# Shaping a helical minibinder against phasin

Our target was phasin from Enterovirga rhinocerotis, possibly a single domain of it: MRVEAPISPEVRDVAEKNVEQAREAYGRYITATQKMLDTLDDASRQVWSGAKDVNMRVLSFAEANAQAGFDYAGRLVQAKTTTEFAAIQQDYLRQATERLVRQIGEMNDLAREAARDIVEKAKPKG

We started from this 74-residue minibinder: DDDEEELIEELERVSDYFRAFMSLLKAYFEYLEDLLKDVDDDDVDDLIDEVRDPLSDFESSALRVFDALFRLVK

This is the structural model for those sequences.
Amino acid sequence: MRVEAPISPEVRDVAEKNVEQAREAYGRYITATQKMLDTLDDASRQVWSGAKDVNMRVLSFAEANAQAGFDYAGRLVQAKTTTEFAAIQQDYLRQATERLVRQIGEMNDLAREAARDIVEKAKPKG
Amino acid sequence: DDDEEELIEELERVSDYFRAFMSLLKAYFEYLEDLLKDVDDDDVDDLIDEVRDPLSDFESSALRVFDALFRLVK
């Protein structure tokens, strides 16, 4: 095991550069995906009507997941001991599980709201 | 030695979460692409590439981060 040994400057350099490149690429992905959502909304597609809020929420989950990953990678690259490395990994895995549970709950809430809206609109008036 | 194996297993688990995340991002992109193909707009093909290219760049850069992290524990 060599984690307690100093990280090679070359390995650290490669990791740091690629974390920053990943962050920049992900920002461009988010921006372009938002343009896709806007284009679908502007086209007034019926299958899209009412789905934009769900898709904006999906994109926000993707952003939160990626930001957590960037923080994790940055912290691991700077870790100096086996204990630090293990703590960072365990913290990320715990947070990822909690985040996933929360995101599933939010999707279930959105699905229930959409179902109620459909039922309410199908009810006869009067 | 047992500590080293545990660190590798934990890093492999995080790597698996990343691969699952990438698969979901790619599936979501394909879903949006399919919706856009029926839109009558000259800019649709360029917009699709504006998403595809940075998604591929993100995957490539992230995989290189994992390669570096595995060198740290192996």
């Amino acid at each position: 095991m060599r984690v307690e040994a100093p990280i090679s400057p070359e390995v650290r350099d490669v990791a740091e550069k690629n974390v920053e490149q990943a962050r920049e690429a992900y920002g461009r992905y988010i921006t372009a995906t938002q343009k896709m959502l806007d284009t679908l909304d502007d086209a007034s597609r019926q299958v899209w009507s009412g789905a934009k809020d769900v898709n904006m929420r999906v994109l926000s989950f993707a952003e939160a997941n990626a930001q957590a990953g960037f923080d994790y990678a940055g912290r691991l690259v700077q870790a100096k001991t086996t204990t630090e490395f293990a703590a960072i990994q365990q913290d990320y895995l715990r947070q990822a599980t909690e985040r996933l549970v929360r995101q599933i709950g939010e999707m279930n809430d959105l699905a229930r709201e959409a179902a109620r809206d459909i039922v309410e609109k199908a009810k006869p008036k009067g | 030695d047992d500590d080293e194996e545990e660190l590798i297993e934990e890093l492999e688990r995080v790597s698996d979460y990343f691969r699952a995340f990438m698969s979901l991002l790619k599936a979501y992109f394909e879903y949006l692409e399919d919706l856009l193909k029926d839109v009558d707009d000259d800019d649709v093909d360029d917009l699709i590439d504006e998403v595809r290219d940075p998604l591929s760049d993100f995957e490539s850069s992230a995989l290189r981060v994992f390669d570096a992290l595995f060198r740290l524990v192996k």

The site was a long, mostly helical surface. The binder's first helix ran from target Gln89 past Ala62 to Met36, and its second returned along target Tyr29 and Arg28 toward Val11. Every gain, loss or lack of change you will hear about was a computational estimate, as was every structure; nothing was measured.

## Glu10→His + Leu36→Arg

Binder Glu10 hydrogen-bonded to target Gln89 and Gln90, while Leu36 rested against target Met36, Thr39 and Leu40. This pair was predicted to weaken binding, so the starting design remained the current lead. His10 kept contact without those bonds, and Arg36 found no lasting partner, perhaps because its charge suited that largely nonpolar patch poorly.

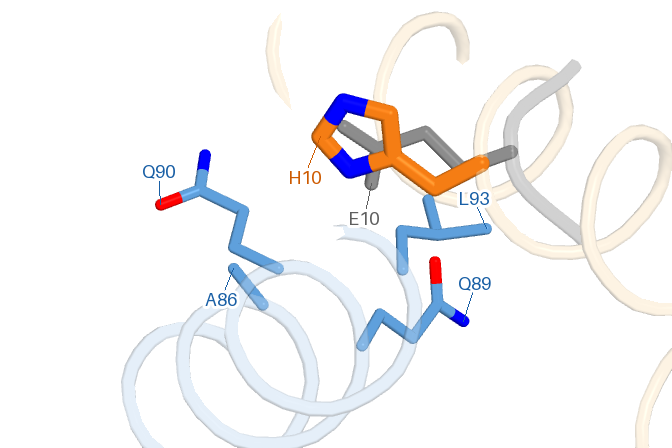
Glu10→His beside target Gln89, Gln90 and Leu93, with the old side chain gray, the new orange and the target blue. The close-ups each come from a single predicted structure, whose polar contacts are dashed; the description keeps to bonds found in a majority of the models.

## Leu32→Met + Phe58→Ser

Binder Leu32 touched target Met36 and Leu37, and Phe58 lay against target Ala22, Tyr26 and Phe70. Predicted binding weakened sharply. The variant could not be placed reliably, so we had no contacts to examine, though losing a large aromatic anchor was a plausible cause.

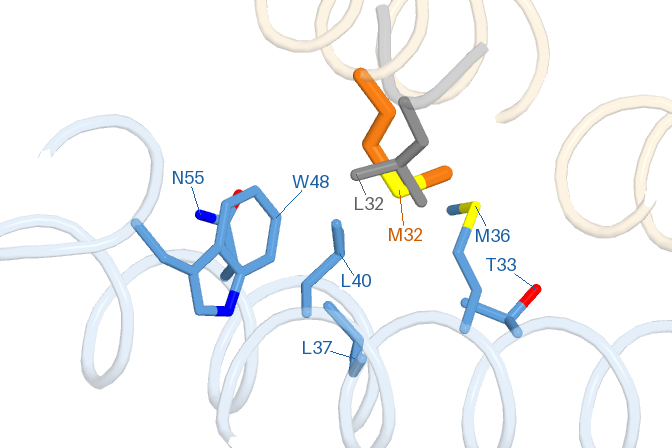
Leu32→Met near target Met36, Leu37 and Leu40.

## Ile48→Met + Leu55→Lys

On the binder's second helix, Ile48 met target Met36 and Leu55 met target Tyr29. These mutations were predicted to weaken binding greatly. Again, no trustworthy arrangement emerged. Burying lysine's charge may have been costly, but the methionine could have contributed.

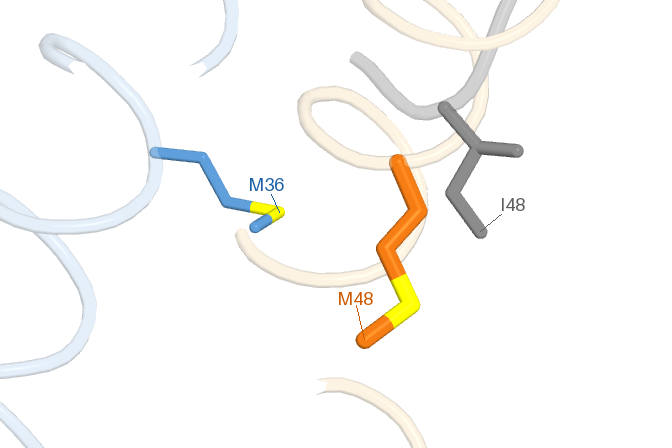
Ile48→Met beside target Met36.

## Glu10→Thr + Leu25→Phe

Binder Glu10 bonded to the two target glutamines, and Leu25 leaned on target Tyr29. The computed result was weaker binding. Thr10 lacked those bonds, while Phe25 reached target Tyr26 and Ala62, both of which binder Phe21 lost. The neighbouring rings apparently competed for space.

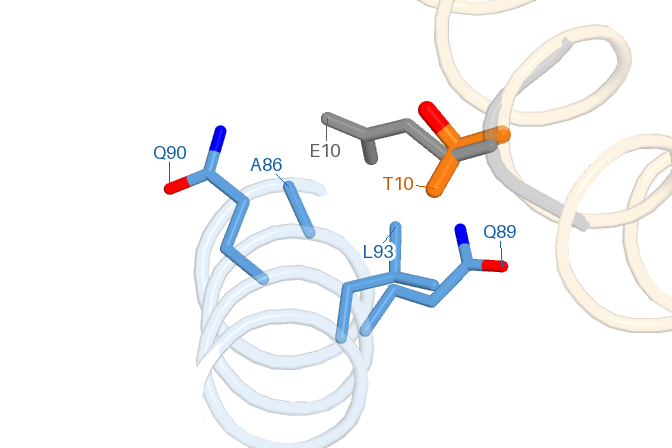
Glu10→Thr near target Gln89 and Gln90.

## Glu10→Lys + Leu32→Phe

Here the same glutamate changed along with binder Leu32, the partner of target Met36 and Leu37. Binding was predicted to weaken substantially. Lys10 lost the glutamine hydrogen bonds. Phe32 additionally reached target Trp48 and Asn55, but binder Phe29 left target Met36, suggesting that extra bulk disturbed the packing.

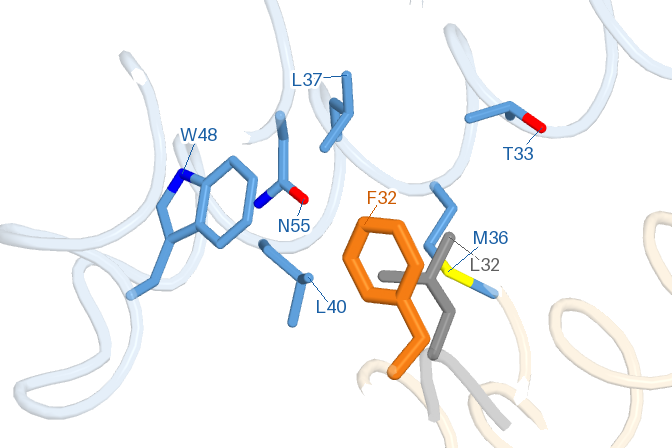
Leu32→Phe among target Met36, Leu37, Trp48 and Asn55.

## Glu10→Met + Leu25→Met

Methionines replaced binder Glu10, at target Gln89 and Gln90, and Leu25, at target Tyr29. Predicted binding was essentially unchanged, and the starting design stayed. Met10 lay along target Ala86, Gln89 and Leu93, while Met25 touched target Tyr26 and Tyr29. Its flexibility may explain why binder Phe21 kept its contacts.

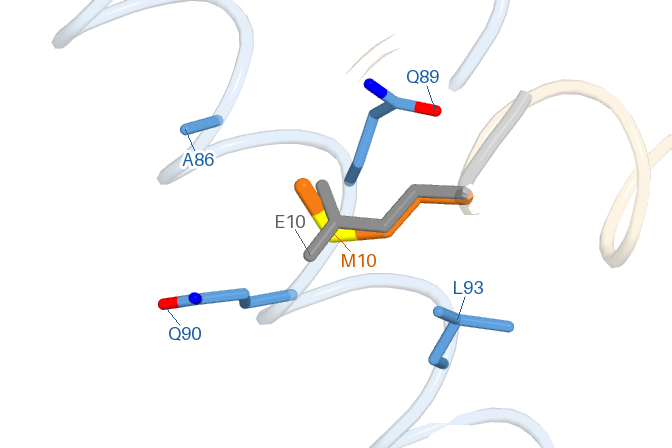
Glu10→Met beside target Ala86, Gln89 and Leu93.

## Glu10→Asn + Leu32→Asn

Now consider asparagine in place of binder Glu10, by the target glutamines, and Leu32, by target Met36 and Leu37. This variant was predicted to strengthen binding and became the current lead. Asn10 touched target Gln89 and Leu93, and Asn32 touched target Met36 and Leu40. Compact amides may have fitted well, but with hydrogen bonds lost elsewhere, the contacts did not readily explain the gain.

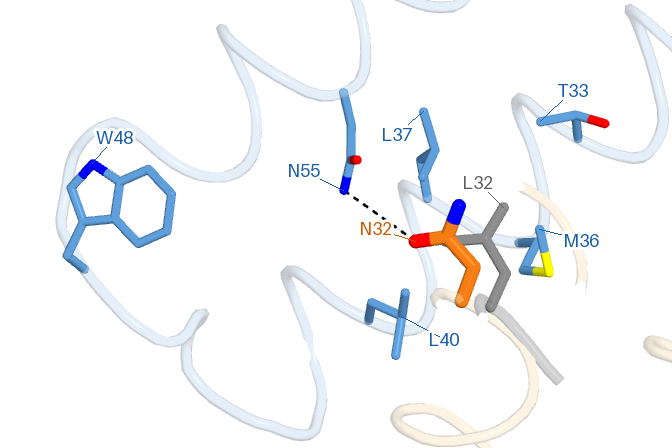
Leu32→Asn near target Met36, Leu40 and Asn55.

## Tyr28→Leu + Leu47→Ile

Binder Tyr28 touched target Val58 and bonded to the backbone of Asn55; Leu47 met target Lys35, Met36 and Thr39. Modelled binding strengthened, and both mutations joined the current lead. Leu28 traded that bond for contact with target Leu59, while Ile47 kept target Met36 and Thr39. Binder Tyr17 and Leu24 also gained contacts, so the first helix may have settled more snugly.

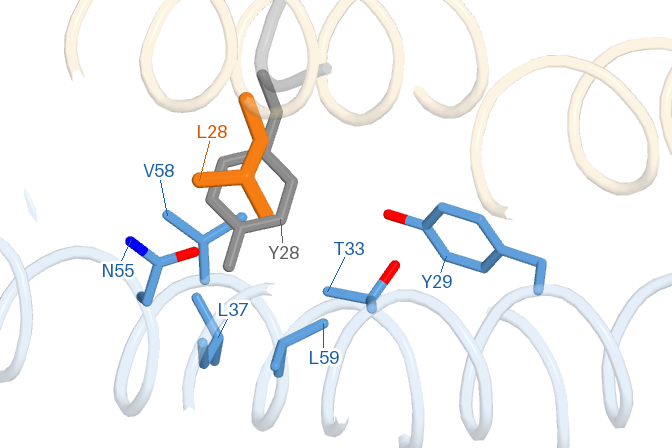
Tyr28→Leu against target Asn55, Val58 and Leu59.

## Glu4→Trp + Phe21→Leu

Binder Glu4 had no consistent partner, whereas Phe21 covered target Ala62, Asn65 and Ala66. Together, the mutations were predicted to weaken binding severely. Trp4 found target Val3, but Leu21 fell short of target Ala66. Small alanines probably left room that a broad ring filled better.

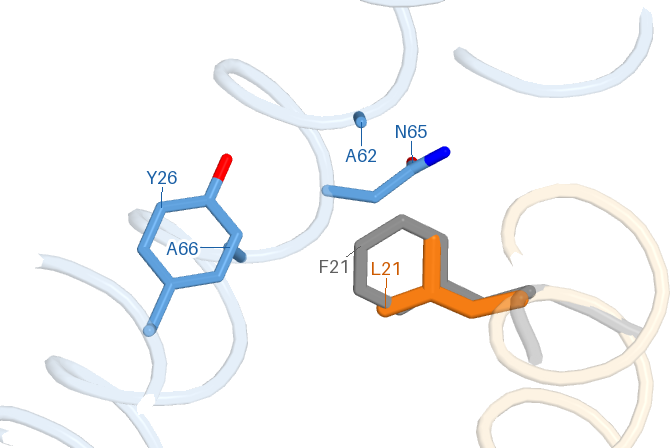
Phe21→Leu facing target Ala62, Asn65 and Ala66.

## Ser61→Tyr + Val65→Tyr

Binder Ser61 sat against target Gln21 and Ala22, and Val65 against target Asn18 and Val19. Expected binding hardly moved, and neither tyrosine was kept. Tyr61 retained its partners, while Tyr65 bonded to the backbone of target Ala73. Losses elsewhere, including binder Leu69's contact with target Leu76, may have offset that.

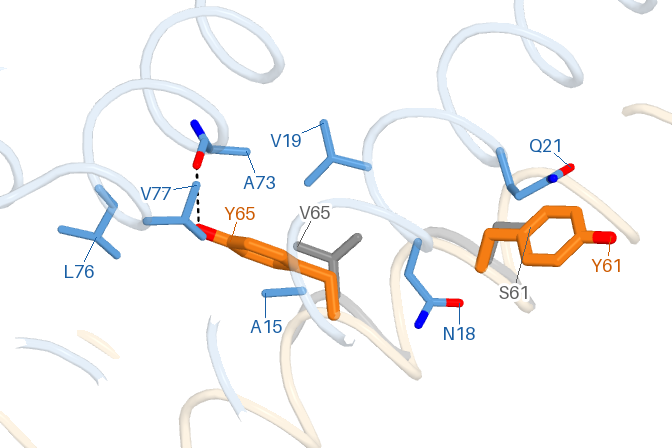
Ser61→Tyr + Val65→Tyr near target Val19, Gln21 and Ala73.

## Val14→Ser + Pro54→Glu

Binder Val14 touched target Tyr72, Tyr92 and Leu93, and Pro54 touched target Arg28 and Tyr29. The pair was predicted to strengthen binding and entered the current lead. Ser14 hydrogen-bonded to target Tyr72, and Glu54 formed a salt bridge with target Arg28. Either pairing could have helped, as could removing a proline from within a helix.

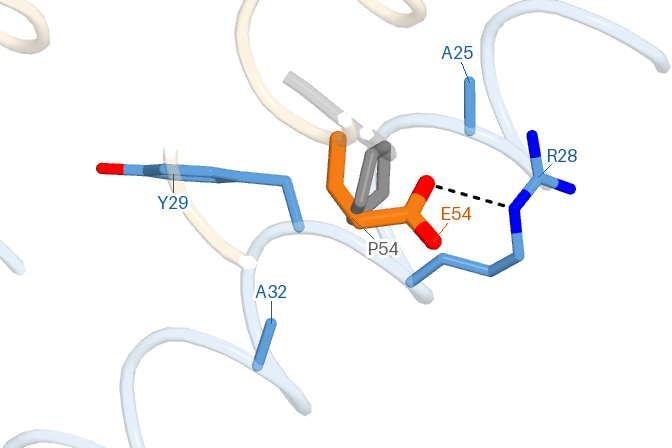
Pro54→Glu beside target Arg28 and Tyr29.

## Leu55→Met + Ala68→Pro

Binder Leu55 rested on target Tyr29, and Ala68 on target Ala15. Binding came out far weaker in the prediction. The binder shifted, with Met55 meeting target Tyr26, Pro68 grazing target Pro6, and Asp57 losing its salt bridge to target Arg28. Proline, which cannot donate a backbone hydrogen bond, probably distorted the helix.

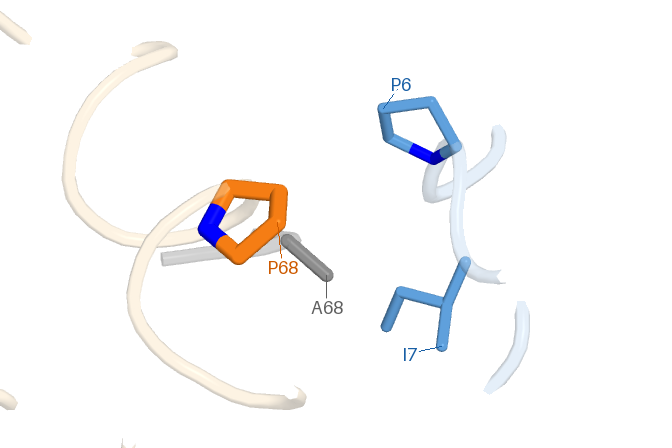
Ala68→Pro near target Pro6 and Ile7, with the old binder overlaid on the new pose.

## Asp3→Ser + Leu11→Ile

Binder Asp3 made no lasting contact, and Leu11 only brushed target Tyr72, Leu76 and Gln89. Predicted binding held level, leaving the current lead in place. Ser3 stayed free and Ile11 remained marginal, suggesting that neither position bore much load.

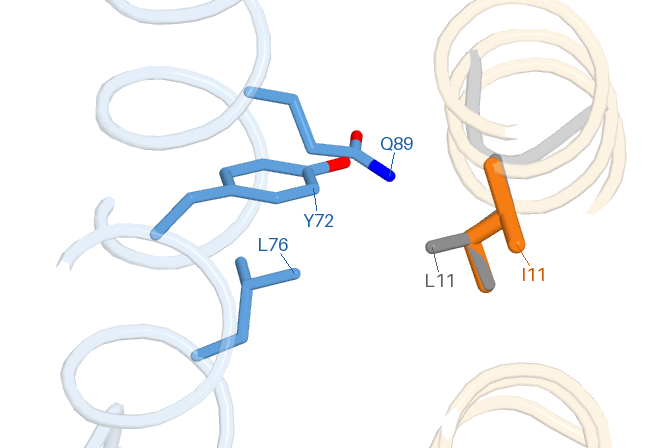
Leu11→Ile near target Tyr72, Leu76 and Gln89.

## Leu7→Ala + Tyr17→Leu

Binder Leu7 met target Thr82, Phe85 and Ala86; Tyr17 spanned target Leu93 to Leu100 and hydrogen-bonded to Thr97. The calculation left binding about the same, and the variant was set aside. Ala7 kept target Phe85 and a backbone bond to Gln89, while Leu17 merely skimmed the surface. These thinner contacts did not explain the tolerance.

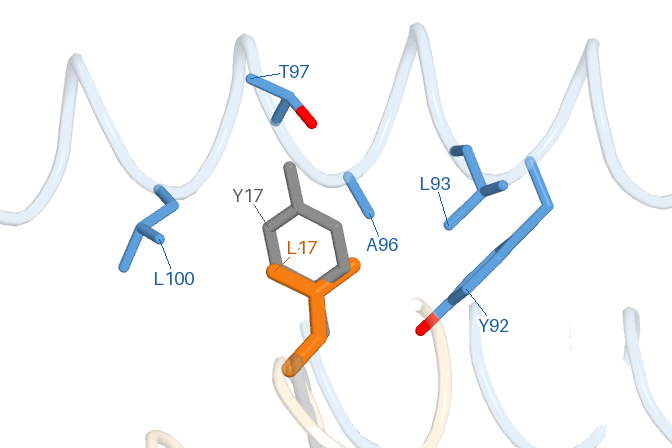
Tyr17→Leu near target Leu93, Ala96, Thr97 and Leu100.

## Asp3→Thr + Leu69→Gln

Binder Asp3 lacked a steady partner, and Leu69 pressed against target Leu76. This combination was predicted to weaken binding markedly. Thr3 scarcely reached the target and Gln69 still met Leu76, but binder Ser14 lost its bond to target Tyr72. Since position 3 had tolerated serine, an amide against a hydrophobic partner was the likelier problem.

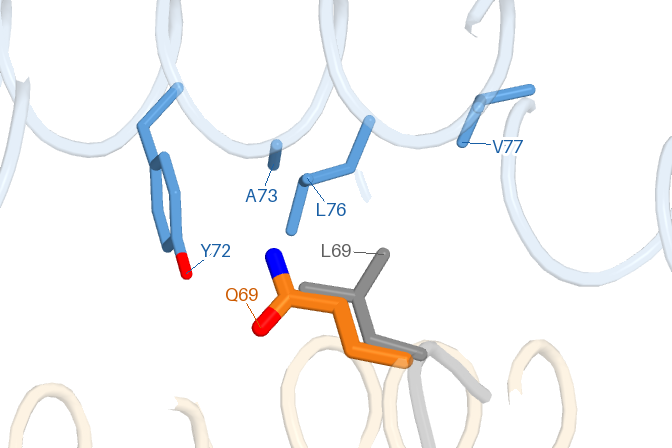
Leu69→Gln beside target Tyr72 and Leu76.

## Leu28→Pro + Glu50→Ala

Binder Leu28 contacted target Asn55, Val58 and Leu59, while Glu50 formed a salt bridge with target Lys35. Computed binding weakened. Pro28 retained only target Val58, and Ala50 could not pair with the lysine. Helix strain, reduced packing and the missing charge were all plausible causes.

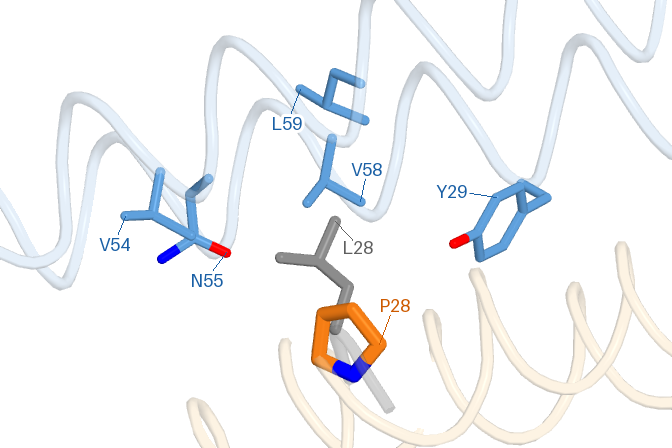
Leu28→Pro facing target Asn55, Val58 and Leu59.

## Phe21→Leu + Val65→Tyr

Recall that binder Phe21 covered target Ala62, Asn65 and Ala66, and Val65 met target Asn18 and Val19. Combining these mutations was predicted to weaken binding. Leu21 kept the ring's partners, and Tyr65 again bonded to target Ala73. Leucine at 21 had now appeared in two setbacks, hinting that the ring mattered, although neither variant isolated it.

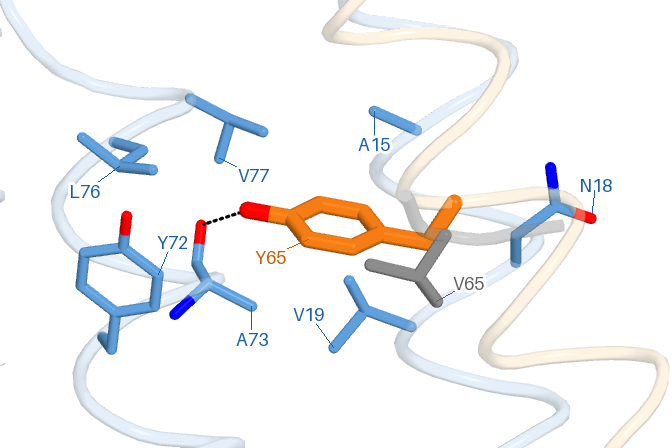
Val65→Tyr among target Ala15, Val19 and Ala73.

## Leu7→Ile + Leu25→Trp

Binder Leu7 lay on target Thr82, Phe85 and Ala86, and Leu25 on target Tyr29. The prediction was for weaker binding. Ile7 lost target Ala86, while Trp25 took target Ala62 and Ala66 from binder Phe21. As with phenylalanine here, a ring seemed to crowd its neighbour.

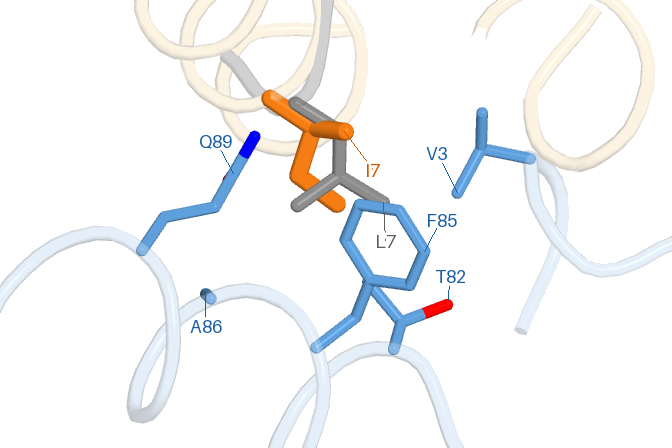
Leu7→Ile beside target Thr82, Phe85 and Ala86.

## What this target wants from a binder

The best design carried Glu10→Asn + Val14→Ser + Tyr28→Leu + Leu32→Asn + Leu47→Ile + Pro54→Glu and was predicted to bind far more strongly than the start: DDDEEELIENLERSSDYFRAFMSLLKALFEYNEDLLKDVDDDDVDDIIDEVRDELSDFESSALRVFDALFRLVK

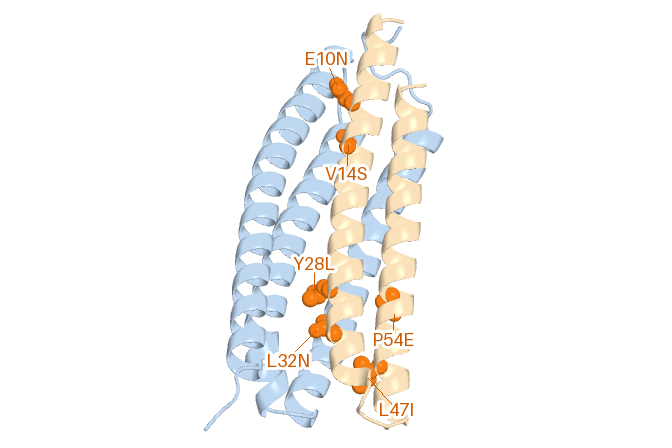
The final complex, with the target pale blue, the binder pale orange and the mutated side chains as orange spheres.

So what should you take away? Mutations came in pairs, so lessons about single positions were inferences. The predictions favored a hydrophobic core on the binder: Phe21 over target Ala62 and Ala66, Phe58 against target Tyr26 and Phe70, and leucines at 25, 28, 36, 55 and 69.

Around that core, they favored matched polar groups. In the final model, binder Asn10 hydrogen-bonded to target Gln89 and Gln90, Ser14 to target Tyr72, and Asn32 to target Asn55. Binder Glu50 paired with target Lys35, and Glu54 and Asp57 with target Arg28.

They disfavored introducing prolines into the helices, placing rings at binder position 25 that competed with Phe21, and swapping the core residues for charged or polar ones.